# Swapping side chains on a minibinder for an eL8/eL30 family protein

The target is a ribosomal protein eL8/eL30/eS12/Gadd45 domain-containing protein from Lactobacillales: MEQSKKQLNLLGIATRARKLISGEELTIKAIQRHEAKLVIVATDCSDNTKEKLLNKCTYYKVPFDSSFTSDEISIAIGKSRSICAFTEKGFADSYLKLKGTNNMR

The starting design is a 90-residue minibinder: SLIELIKEWMRAFRRDPDSPRARELAREVREELRRREGSPEGRIARLVLAAMDELDRMAAEGESVDLFLEQLLDITEILMEIVERERRAQ

Folding the sequences together gives this model.
């Protein structure tokens, strides 16, 4: 619970630092341009949308995460979005580190 | 310690981002973070360096920095604790 809140806070920090982009089209372009360092897709996106983004991430070797709802993501970044991506590796790696501690035994 | 240096910088920056004290501390923080880019803390270092660049922009444009600084400190402390736990578990 606390680490999940920290992951969402990191989305907000990255947004303010201009190291997060959002929206499906911009995210796909960022993946293709090797600018996306971690892609986040809302858990309540359609299966087709999740599969499309996952396939792009797999092909371009970009980490993919689907852990939060569209509402949670939207509140964290201050605009209504279901898809976003970190564009700076420090933010992306830090997000993944926080995710790993949620699953540690 | 690095976290105490960062806290000292944040206090000076919040008071006056253009003061000689804030600028000196910023240089020290940046230097220490760059030294650590190749270490287990490397991801944290890149995060904080990027955030410091945005804080400089925010201050120059007259945007409030207080909330962003508080969030940055909070996440930095947690990430450093995680890195330390991983080192001790090895």
């Amino acid at each position: 619970m606390e680490q999940s809140k920290k992951q969402l806070n990191l989305l907000g920090i990255a947004t303010r630092a201009r190291k997060l982009i959002s929206g499906e089209e911009l995210t796909i372009k960022a993946i293709q341009r090797h600018e996306a360092k971690l892609v986040i897709v809302a858990t309540d996106c359609s299966d087709n949308t999740k599969e499309k983004l996952l396939n792009k991430c797999t092909y371009y070797k970009v980490p993919f995460d689907s852990s939060f709802t569209s509402d949670e993501i939207s509140i964290a970044i201050g605009k209504s979005r279901s898809i976003c991506a970190f564009t700076e590796k420090g933010f992306a790696d830090s997000y993944l580190k926080l995710k790993g501690t949620n699953n540690m035994r | 310690s690095l976290i105490e240096l960062i806290k000292e910088w944040m206090r000076a920056f919040r008071r006056d981002p253009d003061s000689p004290r804030a600028r000196e501390l910023a240089r020290e923080v940046r230097e220490e973070l760059r030294r650590r880019e190749g270490s287990p803390e490397g991801r944290i270092a890149r995060l904080v360096l990027a955030a410091m660049d945005e804080l400089d922009r925010m201050a120059a444009e007259g945007e409030s920095v207080d909330l962003f600084l508080e969030q940055l400190l909070d996440i930095t402390e947690i990430l450093m604790e995680i890195v330390e736990r991983e080192r001790r578990a090895q």

The site is mostly helical. The target offers nonpolar side chains, including Ile13, Ala17, Phe91 and Leu98, alongside charged ones such as Lys6, Arg16, Arg18, Glu88 and Lys97. The binder meets them with its third and fourth helices.

Every structure and binding outcome here comes from computation, not from measurement. Each mutant is built on and compared with the reference, the best design so far, beginning with the starting sequence.

1. What happens to binding if the binder's Gln71 goes to Asp? Predicted binding stays put. Both side chains rest against the target's Ile13 from helix 4, so the shorter, acidic one seems to fill the same role.

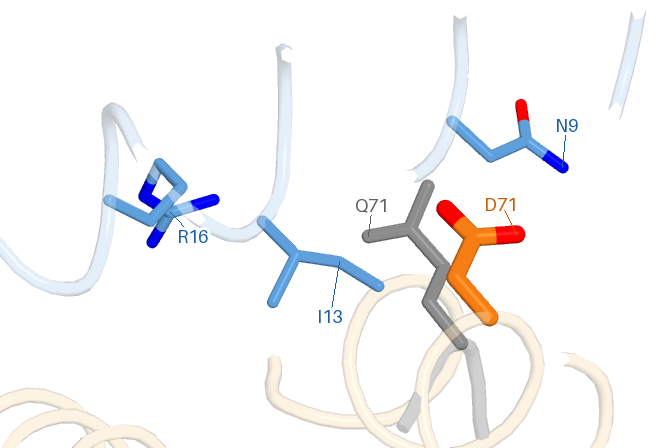
Gln71 to Asp near the target's Asn9, Ile13 and Arg16, with the old side chain gray, the new one orange and target residues blue. Throughout, dashed lines are the polar contacts of just the one model drawn; the description keeps to bonds found in a majority of the models.

2. Is Gln71 to Glu worth making? Not for binding, as no change is expected. Glu keeps the contact with the target's Ile13 and reaches Arg16 for a salt bridge. Such pairs often gain little when they must compete with water.

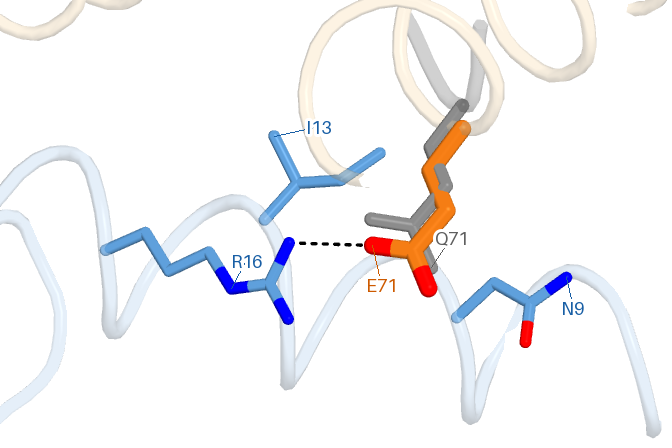
Gln71 to Glu beside the target's Asn9, Ile13 and Arg16.

3. Do Ile44 to Thr and Arg46 to Trp together improve on the reference? No, they are predicted to be on par. On helix 3, position 44 only grazes the target either way, while Trp46 trades a salt bridge with the target's Glu88 for contact with Gly90. The swaps may be harmless individually or may cancel out.

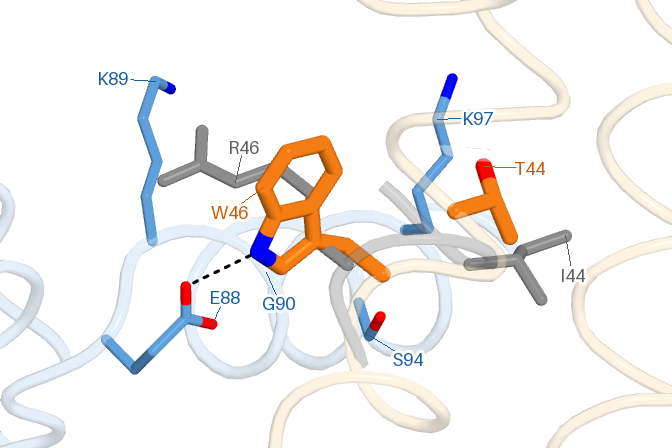
Ile44 to Thr and Arg46 to Trp, with the target's Glu88, Gly90, Ser94 and Lys97.

4. Is the Leu72 to Phe mutant a weaker or stronger partner? Much weaker, the prediction suggests. Leu72, on helix 4, only brushes the target's Ile13, yet with Phe the complex cannot be modelled reliably. The ring may disturb packing within the binder.

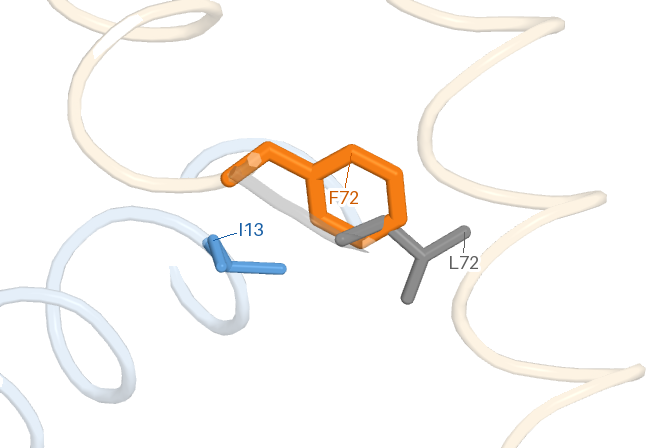
Leu72 to Phe next to the target's Ile13.

5. How does binding respond to Gln71 to Met? It holds steady in the model. Met lies against the target's Asn9 as well as Ile13, but the added contact brings no clear benefit. This position appears to tolerate varied chemistry.

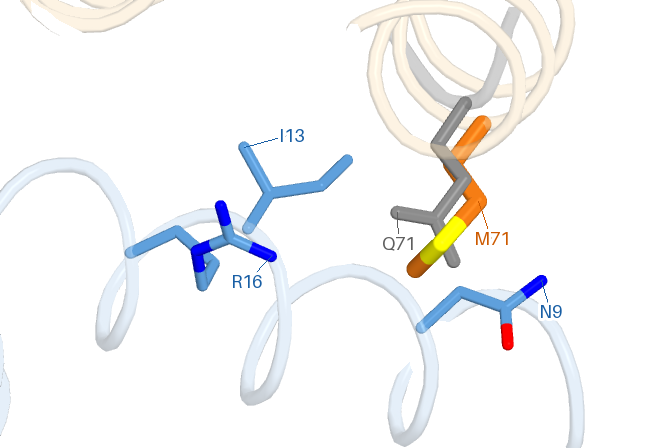
Gln71 to Met, with the target's Asn9, Ile13 and Arg16.

6. Would Glu54 to Arg pay off? Probably not; binding is predicted to fall sharply. Glu54 sits on helix 3 against the target's Arg16 and Ala17, and the mutant has no dependable placement on the target. A long, positive side chain is plausibly crowded and repelled in this basic patch.

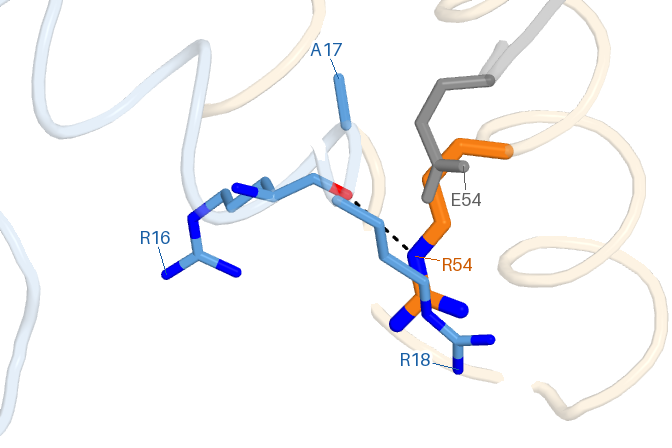
Glu54 to Arg near the target's Arg16, Ala17 and Arg18.

7. Is Leu47 to Met with Ile78 to Tyr an improvement? Yes, a large predicted one, and this mutant becomes the reference. On helix 3, Met47 keeps leucine's contact with the target's Phe91 and adds Gly90. On helix 4, Ile78 touches the target's Lys6, whereas Tyr78 also covers Leu98 and Gln3 and hydrogen bonds to the latter. Both seem to fill more of the surface, but their contributions cannot be separated.

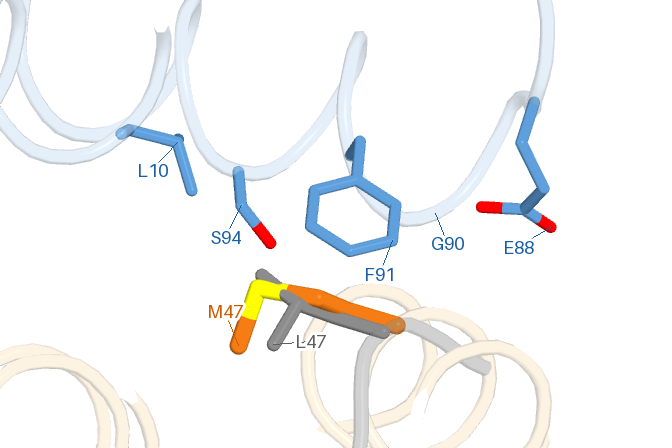
Leu47 to Met among the target's Leu10, Gly90, Phe91 and Ser94.

8. Does Arg43 to Ser make a weaker or stronger partner? Stronger, by prediction, and the swap is carried forward. Arg43, on helix 3, holds its positive charge close to the target's Lys97. Ser stays against the target's Asp93 and makes a backbone hydrogen bond to Ser94. Relief of charge repulsion is a likely reason for the gain.

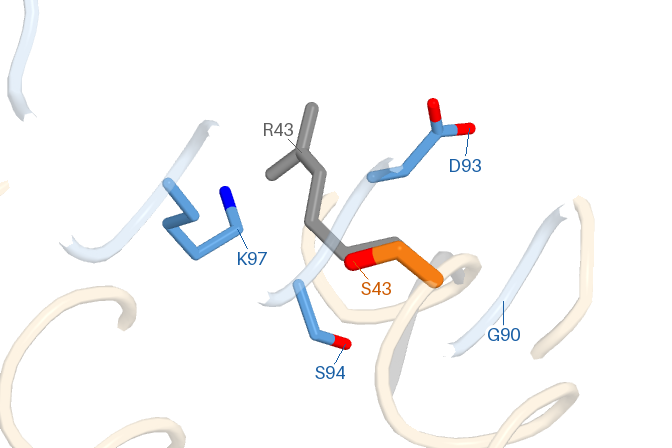
Arg43 to Ser, with the target's Gly90, Asp93, Ser94 and Lys97.

9. What do Arg57 to Val and Ile82 to Lys do to binding? Computed binding stays about level. Val57, on helix 3, removes a positive charge beside the target's Arg18 but nearly loses touch with it. Lys82, on helix 4, gives up most of isoleucine's contact with the target's Lys97. Salt bridges also rearrange elsewhere, so gains and losses may balance.

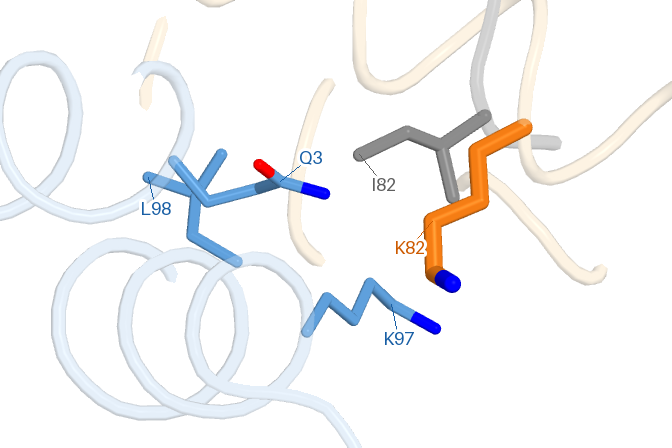
Ile82 to Lys near the target's Gln3, Lys97 and Leu98.

10. Is Ile75 to Gln worthwhile? Probably not, since binding is expected to drop. Ile75, on helix 4, nestles among the target's Lys6, Ile13 and Leu98. Gln touches Leu10 and Ile13 and hydrogen bonds to the Lys6 backbone, which apparently does not repay placing a polar amide in such greasy surroundings.

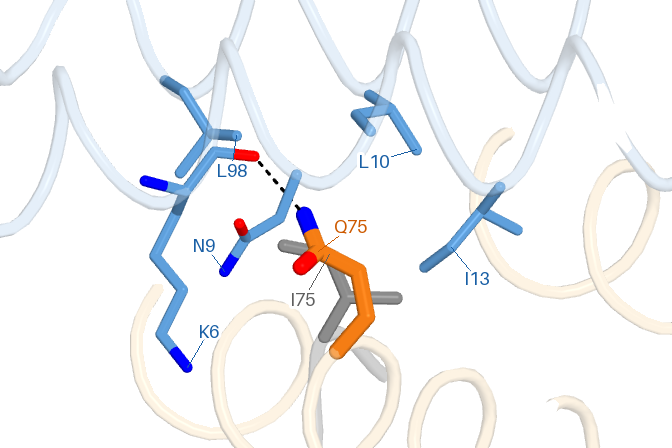
Ile75 to Gln among the target's Lys6, Leu10, Ile13 and Leu98.

11. Does Ile82 to Arg beat the reference? No, it is a predicted step backward. Arg replaces packing against the target's Lys97 with a hydrogen bond to its backbone, and the binder's Val83 loses contact with that lysine too. Lost packing may matter, although Lys82 is tolerated when paired with Val57, so the cause is uncertain.

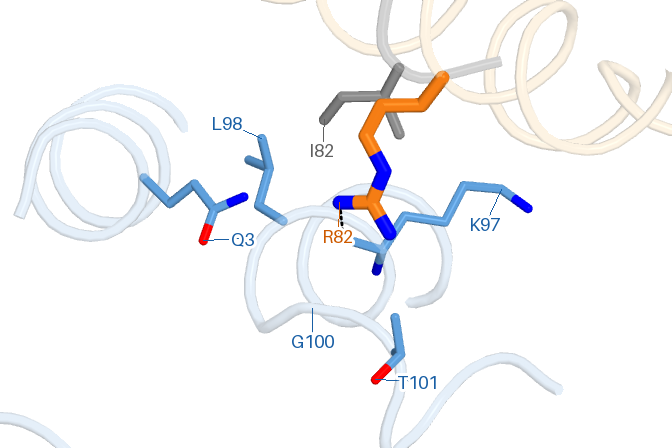
Ile82 to Arg, with the target's Gln3, Lys97, Leu98 and Thr101.

12. Is the Arg57 to Tyr mutant weaker or stronger? Neither, according to the model. Tyr leans on the target's Arg18 as arginine does, without the like charge. That repulsion therefore seems to cost little.

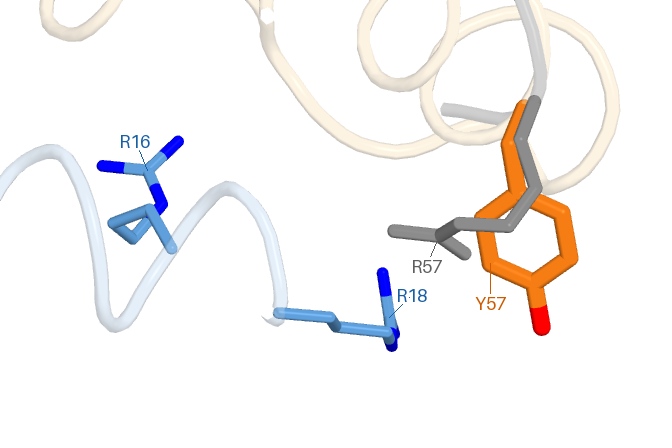
Arg57 to Tyr beside the target's Arg16 and Arg18.

13. What happens with Leu72 to Asp? Predicted binding decreases steeply. Leucine's light touch on the target's Ile13 gives way to a complex with no trustworthy arrangement. If this position is largely buried, a charged group would be costly there.

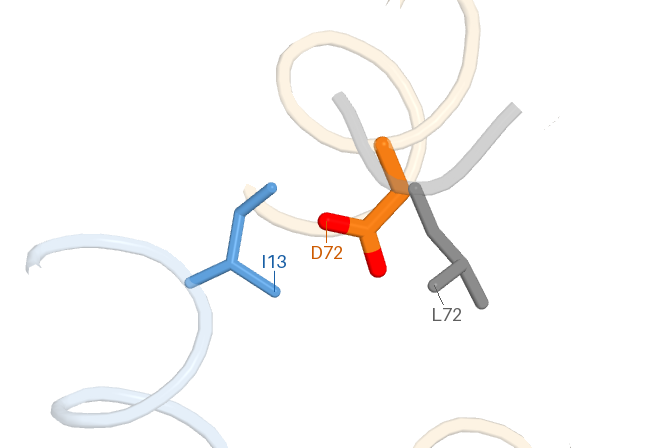
Leu72 to Asp, overlaid on the earlier design's pose, near the target's Ile13.

14. Is there anything to gain from Glu61 to Gln? Not for binding, which is expected to stay the same. Glu61, on helix 3, only skims the target's Arg18, and Gln makes no consistent contact. The charge is probably too peripheral to count.

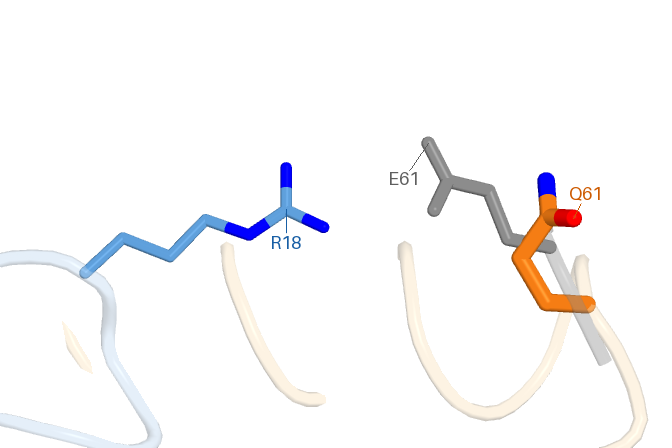
Glu61 to Gln, with the target's Arg18.

15. Are Phe68 to Leu and Leu72 to Phe an improvement together? No, they are a large predicted setback. Phe68, on helix 4, covers the target's Ile13, Arg16 and Ala17, while Leu68 hardly reaches the first two. Phe72 only grazes the target's Ile13 and Phe91. Since Phe72 also fares badly alone, the cost of losing Phe68 remains unclear.

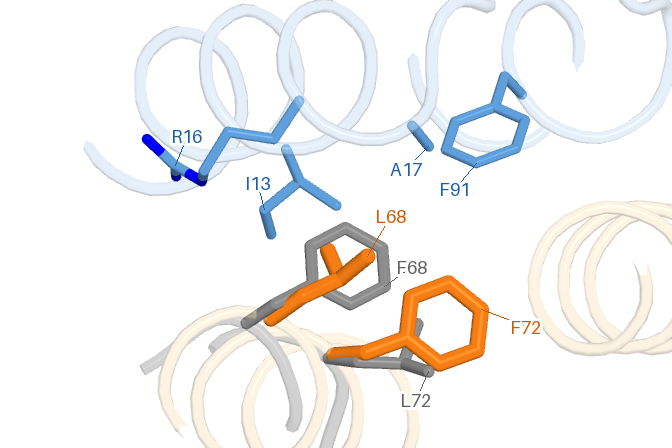
Phe68 to Leu and Leu72 to Phe near the target's Ile13, Arg16, Ala17 and Phe91.

16. Does Leu72 to Trp weaken or strengthen the pairing? It weakens it greatly in the prediction. Trp has as little contact with the target's Ile13 as leucine does, so direct contacts do not explain the loss. Shifts at the binder's Ala50, Glu54 and Phe68 suggest that the bulk displaces its neighbors.

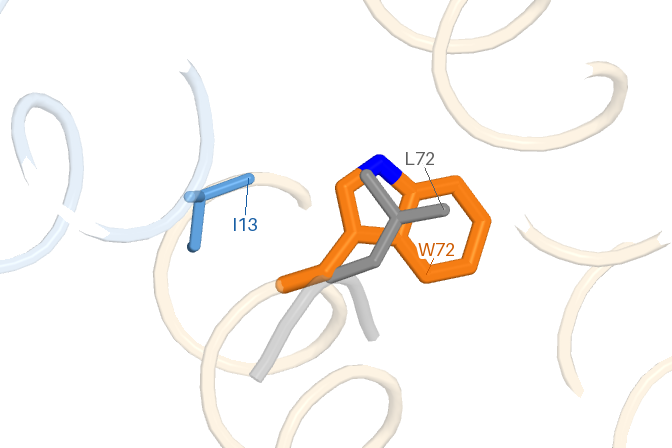
Leu72 to Trp next to the target's Ile13.

17. Where does Arg57 to Met leave binding? About where it is, by computation. Met has only slight contact with the target's Arg18, and the binder's Met58 settles against the target's Arg16. Removing the charge at 57 again makes little apparent difference.

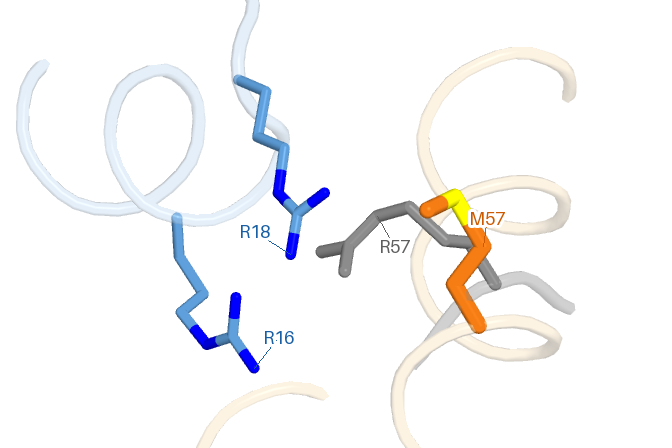
Arg57 to Met beside the target's Arg16 and Arg18.

18. Is Glu54 to Ala worth it? Probably, yes: a gain in binding is predicted, and the swap is kept. Ala stays against the target's Ala17 while giving up a salt bridge with Lys19. Elsewhere, the binder's Ser43 gains a hydrogen bond to the target's Asp93, and Met47 reaches the target's Leu10. The small side chain may let helix 3 seat more comfortably.

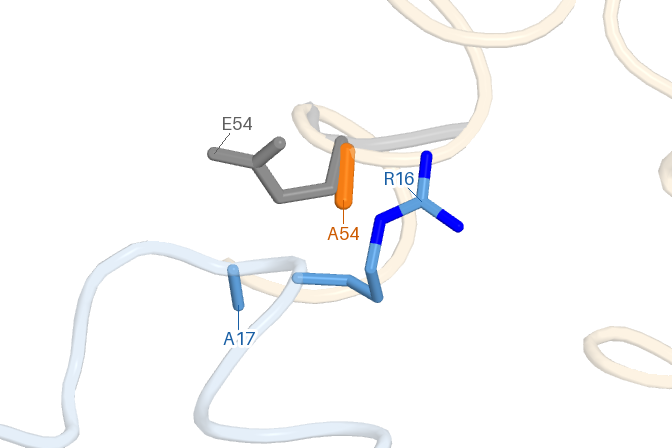
Glu54 to Ala, with the old binder overlaid on the new pose, near the target's Arg16 and Ala17.

The best design carries Arg43 to Ser, Leu47 to Met, Glu54 to Ala and Ile78 to Tyr. It ranks far above the start in predicted binding, and its interface is modelled with confidence.

Its sequence is: SLIELIKEWMRAFRRDPDSPRARELAREVREELRRREGSPEGSIARMVLAAMDALDRMAAEGESVDLFLEQLLDITEYLMEIVERERRAQ

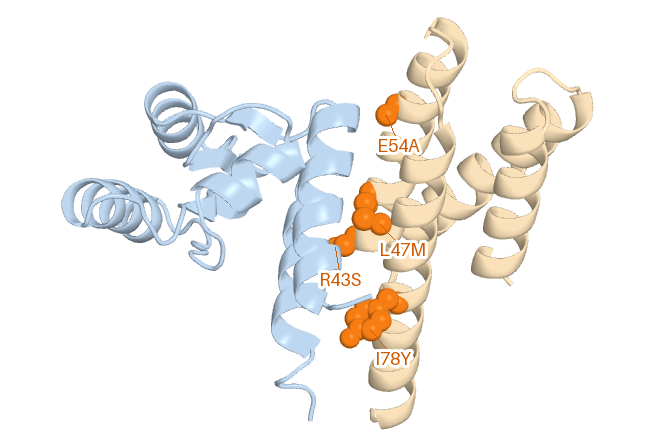
The whole final complex, with the target pale blue, the binder pale orange and side chains that differ from the start as orange spheres.

What does this target want from a binder? The predictions favor a nonpolar center spread over two helices. On helix 3, Met47 and Ala50 cover the target's Phe91. On helix 4, Phe68 meets the target's Ile13, Ile75 its Leu10, and Tyr78 and Leu79 its Leu98, while Ile82 lies along its Lys97. The long Met47 and aromatic Tyr78 are supported as a pair. Salt bridges link the binder's Arg46, Asp74 and Glu86 to the target's Glu88, Lys6 and Lys97, though none is tested alone.

The predictions also favor small, uncharged side chains at binder positions 43 and 54, which face basic parts of the target, and leucine at 72 despite its modest contact. They argue against Arg at 43, 54 or 82, a polar amide at 75, and an aromatic or acidic residue at 72. Positions 57, 61 and 71 accept every swap tried, with no predicted gain.